Engineer: The target is an HPt domain-containing protein from Paenibacillus: MMDAHIPVLDEETISGIRELDGDGESELLRTLLNMFTSDTPLRIEALQKAIDNKDLAESAGVAHSLRSGSLGIGAQVLASVCAGIELHARQDNLAAAAALLPDVSAAYKEACSQLLSLL

The starting antibody Fv is: VH: QVQLQQSGAELVKPGASVKLSCTPSGFSLSDFYTQWVKQRPEQGLEWIGRIAANFGHLKYDPKFQGKATITADTSSNTAYLQLSSLTSEDTAVYYCASRLLIYDSLQLKEYWGQGTTVTVSS VL: DIEMTQSPSSLGVSVGEKVTMSCKSSQNLNLGDDDDSALAWYQQKPGQSPKLLIYWGTDRISGVPDRFTGTGSGTDFTLTISSVKAEDLAVYYCQQWLYEPLTFGAGTKLELK

Predicted structure:
Amino acid sequence: MMDAHIPVLDEETISGIRELDGDGESELLRTLLNMFTSDTPLRIEALQKAIDNKDLAESAGVAHSLRSGSLGIGAQVLASVCAGIELHARQDNLAAAAALLPDVSAAYKEACSQLLSLL
Amino acid sequence: QVQLQQSGAELVKPGASVKLSCTPSGFSLSDFYTQWVKQRPEQGLEWIGRIAANFGHLKYDPKFQGKATITADTSSNTAYLQLSSLTSEDTAVYYCASRLLIYDSLQLKEYWGQGTTVTVSS
Amino acid sequence: DIEMTQSPSSLGVSVGEKVTMSCKSSQNLNLGDDDDSALAWYQQKPGQSPKLLIYWGTDRISGVPDRFTGTGSGTDFTLTISSVKAEDLAVYYCQQWLYEPLTFGAGTKLELK
Repeated sequence: MMDAHIPVLDEETISGIRELDGDGESELLRTLLNMFTSDTPLRIEALQKAIDNKDLAESAGVAHSLRSGSLGIGAQVLASVCAGIELHARQDNLAAAAALLPDVSAAYKEACSQLLSLL
Repeated sequence: QVQLQQSGAELVKPGASVKLSCTPSGFSLSDFYTQWVKQRPEQGLEWIGRIAANFGHLKYDPKFQGKATITADTSSNTAYLQLSSLTSEDTAVYYCASRLLIYDSLQLKEYWGQGTTVTVSS
Repeated sequence: DIEMTQSPSSLGVSVGEKVTMSCKSSQNLNLGDDDDSALAWYQQKPGQSPKLLIYWGTDRISGVPDRFTGTGSGTDFTLTISSVKAEDLAVYYCQQWLYEPLTFGAGTKLELK
């Protein structure tokens, strides 16, 4: 039973990014968001293809990469969904991994929406 | 269940100030940002600004700088909009709005308060 | 400020008709490399608060009837109601949320004949 109040963005990570930004134009956050929006859709597509091709190692590897990128910008709901996919792929359960793909897309979009609102 | 409750209607004189409140029930302000929107009689929607206090974010439309002050008190779970130096141009309905991601289903919901009517009469 | 231009300003329709309304942005609203645009559609019925219908240009919010469809990306967006019901009498607003200040269109008023 998960707490329904878990925030989409990790406060500690966001605070750390803002502290490094210094003089208030959110340059680092903006740069990280630009990288995130450039990279993440491609990796989601690659994850879908790896799962469709039943490639366990590729599926786990792309999910791991997505999780790591998500944590780096504070997208903690997205990181959690990706961790679930990675676990299922490592357990040879690609059906369960595939069932989480819509959640990856939903969590990504909400992370983007909330990150944009913080610029 | 989940609602944004806004404070009651205000009838005020020009030059006064007023402070409107917006209190969610069923969720915490610390989970996301709260926005404020103005709608003058028979007119469209104007974004005033938003606050995400836990992230140190507060932004205004420049047209409302000096007119509007947005704050939040996380201990009382309430967001505020203060309007200063009121004129007839400030007569409007003021809405607060917040988004909530329903964690179990990852469904986006957006909640709006019922609106607070501010009437500035000379 | 990003200008959001909606047309027409009002429409008279009969129940069951298909309705299409336009929203144009003065700047590209796409985020990143995909076709997801930072564009929302709102419905405001008389005497009520606005209600979010469509998010990211095309994504219907849960609980919104599937007769409502958002299409378009970049600068040109369309809201379509495939078969209008009496309860759809409202003003429809588009809103961009990519650039501050966030801006709404002036609205399209849907009236039943």

Where do they meet?

Analyst: On a mostly helical surface. VH reaches the target's N-terminal stretch and its S117 and L118, while VL gathers around the target's K109 to L116. Binder residues carry VH or VL and are numbered sequentially along each chain; bare residues are the target's. Every structure and binding effect here is computed, not measured.

Engineer: If we swap in VH F32Y + VH L101F, does the binder hold on any differently?

Analyst: Yes, it is predicted to hold better. VH F32 only grazes Q114, whereas the tyrosine rests against H5. VH F101 covers V8 and E110, as the leucine does, but with a broader surface. Either could help, and both enter the working design.

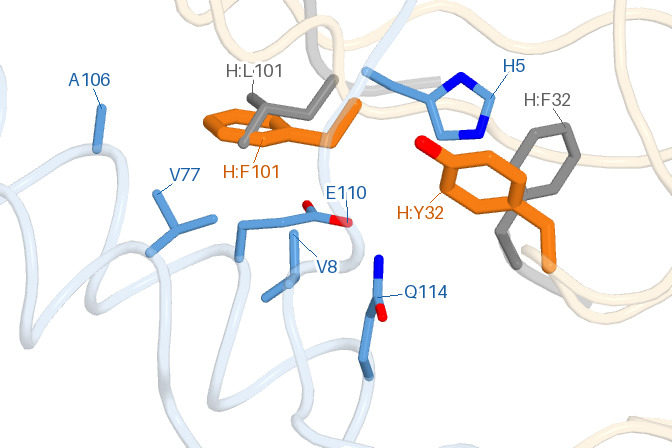
VH F32Y + VH L101F near H5, V8, E110 and Q114, with old side chains gray, new ones orange and target residues blue. Here and below, any dashes link polar atoms that lie close in one sampled model; only those that persist from model to model count as bonds in the text.

Engineer: Explain what VH R50E + VH K59F does to binding.

Analyst: It severely impairs predicted binding, leaving no reliable pose. VH R50 lies against S117 and hydrogen-bonds to its backbone, while VH K59 merely brushes G24 and L119. Glutamate cannot donate that bond, a plausible cause, though the pair is not separated.

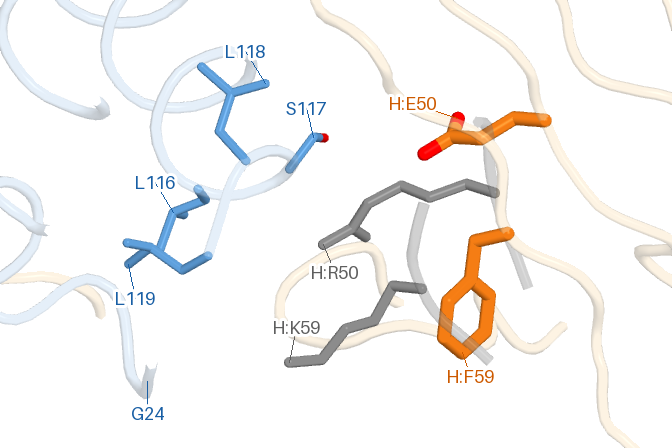
VH R50E + VH K59F near G24, S117 and L119.

Engineer: Is the interaction likely to be reinforced by VH L106F + VL D33N?

Analyst: Yes, likely reinforced. VH L106 contacts D103; the larger ring also reaches V77, V81 and A106, a hydrophobic patch. VL D33 hardly meets T37 and S38, but asparagine, which can donate hydrogen bonds, makes one to the S38 backbone. Both edits carry forward.

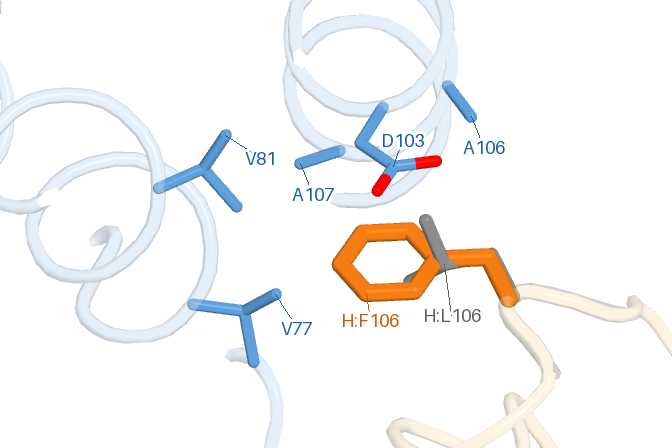
VH L106F near V77, V81, D103 and A106.

Engineer: Does VH F101L + VH Y103R make this a weaker binder?

Analyst: Yes, far weaker in the prediction, with no dependable pose. It removes the VH F101 ring from V8 and E110, and the VH Y103 ring from H5, I6 and V77, along with a hydrogen bond to S80. Losing both may cost too much packing.

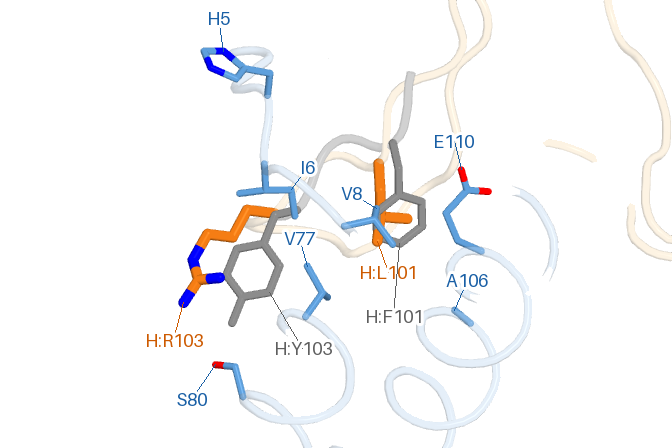
VH F101L + VH Y103R near I6, V8, V77, S80 and E110.

Engineer: With VH D104L swapped in, does the hold change?

Analyst: Not really; it is computed to be about the same. Leucine settles against A4, which aspartate only skims, but that small contact apparently adds little. The working design keeps aspartate.

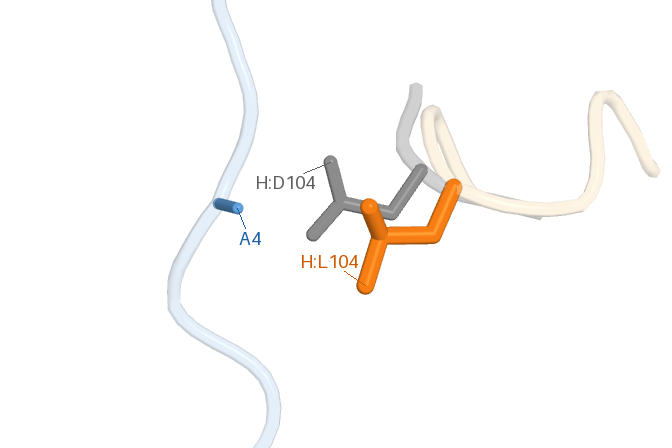
VH D104L beside A4.

Engineer: What does VH Y103V + VL D59Y do to binding?

Analyst: It sharply impairs modelled binding, and the binder cannot be placed with confidence. Valine may be too short to replace VH Y103 against I6 and V77, and tyrosine cannot reproduce the salt bridge from VL D59 to K109. Either loss could be responsible.

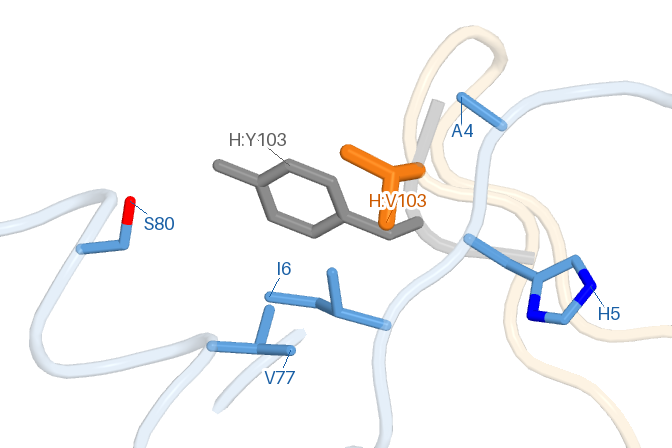
VH Y103V near H5, I6, V77 and S80.

Engineer: Is VH F55S + VH Y103R likely to reinforce the interaction?

Analyst: No, it is predicted to undermine it badly, and no trustworthy pose emerges. VH F55 nestles against E11, I14 and L118, which little serine could hardly cover. VH Y103R features in a second collapse, but again in company, so its share is uncertain.

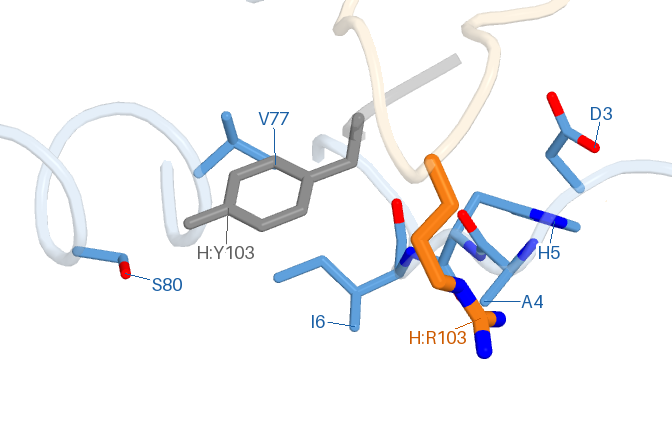
VH Y103R, laid onto the earlier design's pose, near H5, I6, V77 and S80.

Engineer: Might VL D34M make the binder weaker?

Analyst: Not weaker; predicted to be stronger, in fact. Aspartate sits against P41, whereas methionine lies on Y108. A flexible, nonpolar side chain probably suits that aromatic ring. This edit comes alone, so it earns the credit, and it joins the working design.

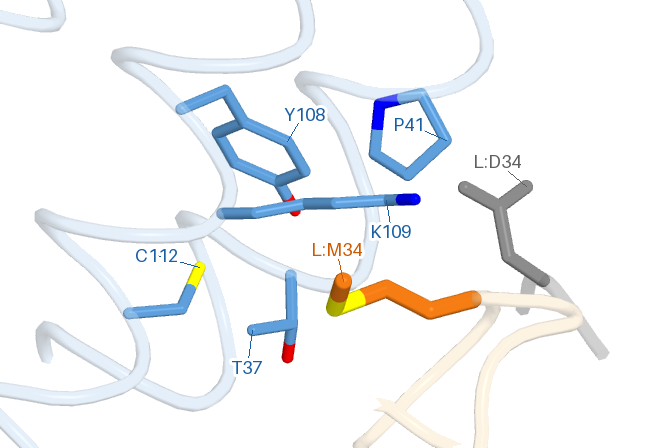
VL D34M near P41 and Y108.

Engineer: If we swap in VH Y33I + VL M34V, is the hold any different?

Analyst: Not really, by the prediction. VH I33 only grazes S117, where the tyrosine fits snugly, and VL V34 meets P41 instead of Y108. Other contacts lapse too, including the salt bridge from VL D36 to K109. The contacts don't explain the level result, and neither edit is kept.

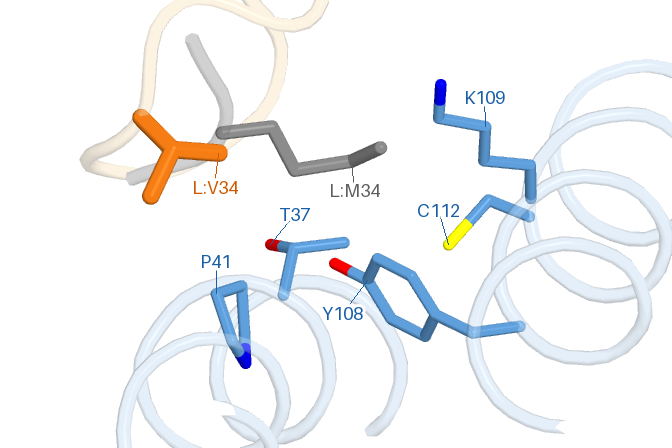
VL M34V near P41, Y108 and K109.

Engineer: Explain the effect of VH Y103K + VH D104E.

Analyst: It leaves predicted binding essentially unchanged. Lysine retains the tyrosine's contacts with I6 and V77, presumably through its hydrocarbon stem, so a ring seems dispensable there. VH E104 just reaches A4, where aspartate now has no steady contact, and VH N54 gains a hydrogen bond to E11. The working design stays put.

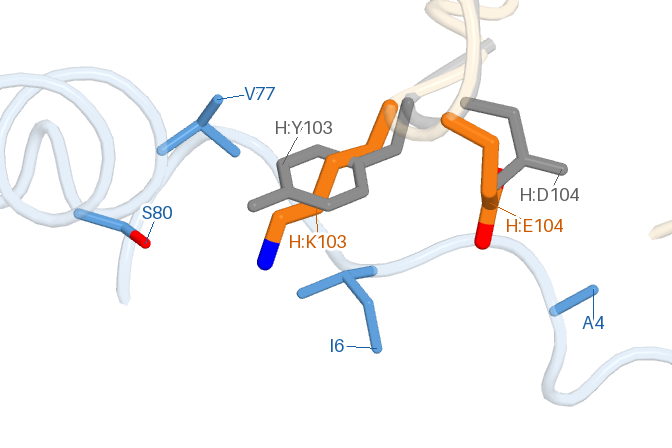
VH Y103K + VH D104E near A4, I6 and V77.

Engineer: Would VH R99G + VH Y103K reinforce the interaction?

Analyst: Yes, it is expected to. Unlike the tyrosine on I6 and V77, VH K103 lies along A4 and I6, forming a backbone-to-backbone hydrogen bond with A4. Glycine gives up the faint touch of VH R99 on S113. Meanwhile VH Y32 gains Q114, VH H57 gains L119, and the VH G56 backbone bonds to R18. Since the lysine brings no gain in the previous round's pairing, glycine may be letting the loop resettle. Both edits are kept.

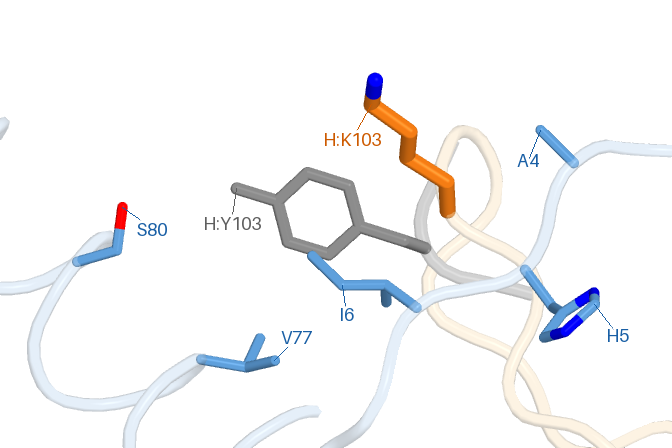
VH Y103K near A4, I6 and V77.

Engineer: Can you tell me whether VH H57R + VL W97F weakens the binder?

Analyst: Yes, it is modelled as much weaker. VH H57 hydrogen-bonds to the backbones of S117 and L118; arginine shifts to L118 and L119 and brings positive charge close to R18. VL F97 scarcely reaches S113 and L116, which tryptophan covers. Repulsion and lost packing may both contribute.

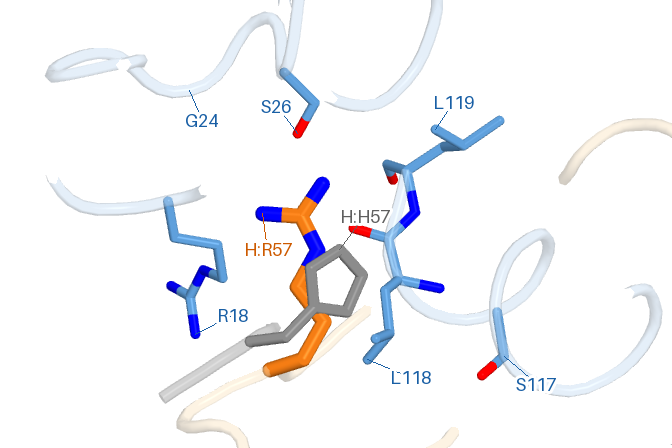
VH H57R near R18, S117, L118 and L119.

Engineer: Does swapping in VL Y55I alter the hold?

Analyst: Yes, the predicted hold falls steeply. This framework tyrosine hydrogen-bonds to S113, while isoleucine, shorter and without a hydroxyl, makes no lasting contact. VH contacts around H5 also rearrange, suggesting that the tyrosine helps position the whole Fv.

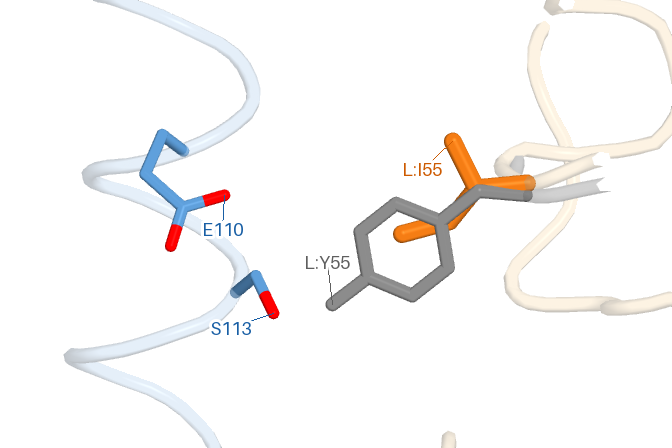
VL Y55I near E110 and S113.

Engineer: What does VH I102S + VL E100L do to binding?

Analyst: It impairs computed binding. Serine replaces the isoleucine's packing against D3 with a hydrogen bond, VH D104 ends up near the like-charged D3, and VH D31 loses H5. Those shifts may outweigh the new hydrogen bonds. VL position 100 stays marginal, near L119, though its edit cannot be cleared.

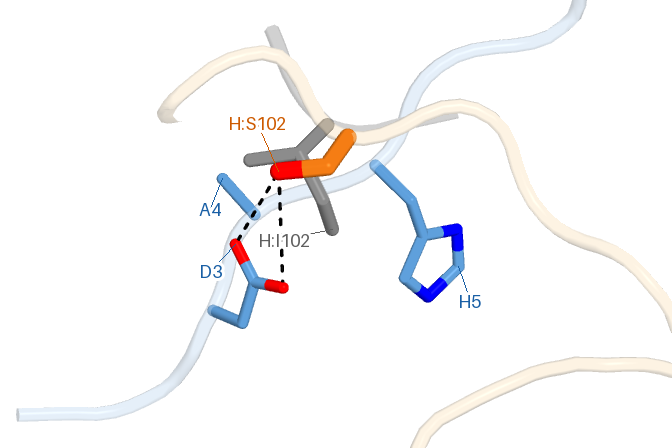
VH I102S near D3, A4 and H5.

Engineer: Is VL G32Q + VL W56Q likely to reinforce the interaction?

Analyst: No, it is predicted to be heavily undermined, with no convincing pose. VL G32 only brushes T37, but VL W56 spreads across K109, C112 and S113. Losing that broad ring is the likelier cause, although replacing glycine could also strain its loop.

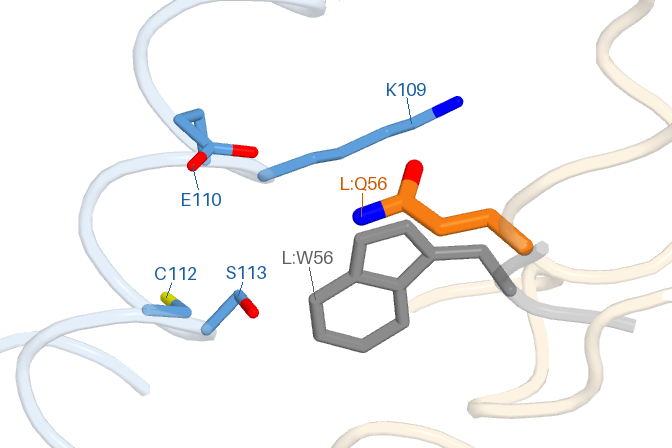
VL W56Q near K109, C112 and S113.

Engineer: Which design comes out best overall?

Analyst: The one carrying VH F32Y + VH R99G + VH L101F + VH Y103K + VH L106F + VL D33N + VL D34M. It is predicted to bind far better than the start, with a confidently modelled interface: VH: QVQLQQSGAELVKPGASVKLSCTPSGFSLSDYYTQWVKQRPEQGLEWIGRIAANFGHLKYDPKFQGKATITADTSSNTAYLQLSSLTSEDTAVYYCASGLFIKDSFQLKEYWGQGTTVTVSS VL: DIEMTQSPSSLGVSVGEKVTMSCKSSQNLNLGNMDDSALAWYQQKPGQSPKLLIYWGTDRISGVPDRFTGTGSGTDFTLTISSVKAEDLAVYYCQQWLYEPLTFGAGTKLELK

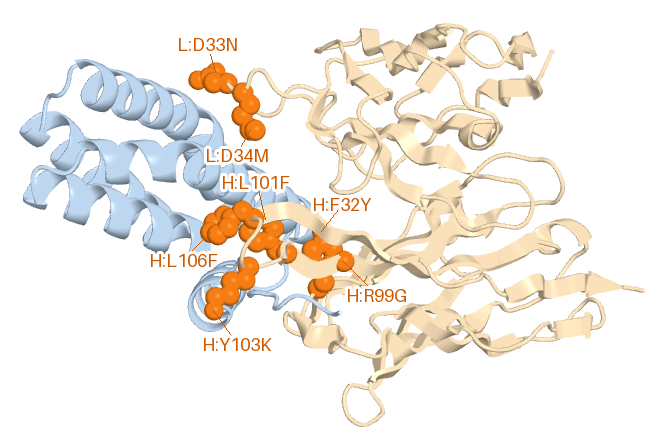
The final complex, with the target pale blue, the binder pale orange and side chains that differ from the start as orange spheres.

Engineer: So what does this target want from a binder?

Analyst: The predictions favor generous nonpolar contact: phenylalanine at VH 101 against V8 and at VH 106 against V77 and V81, and methionine at VL 34 against Y108. Only that last gain is isolated. They also favor tyrosine at VH 32, asparagine at VL 33 for the S38 backbone, and lysine at VH 103 along A4 and I6 when paired with VH G99.

They favor keeping VL Y55 bonded to S113 and, on the evidence of paired edits, the rings of VH F55, VL W56 and VL W97, the charge of VL D59 opposite K109, and the backbone bonds from VH R50 and VH H57 around S117. They lean against shrinking those rings, placing like charges near R18 or D3, and, less certainly, arginine or valine at VH 103.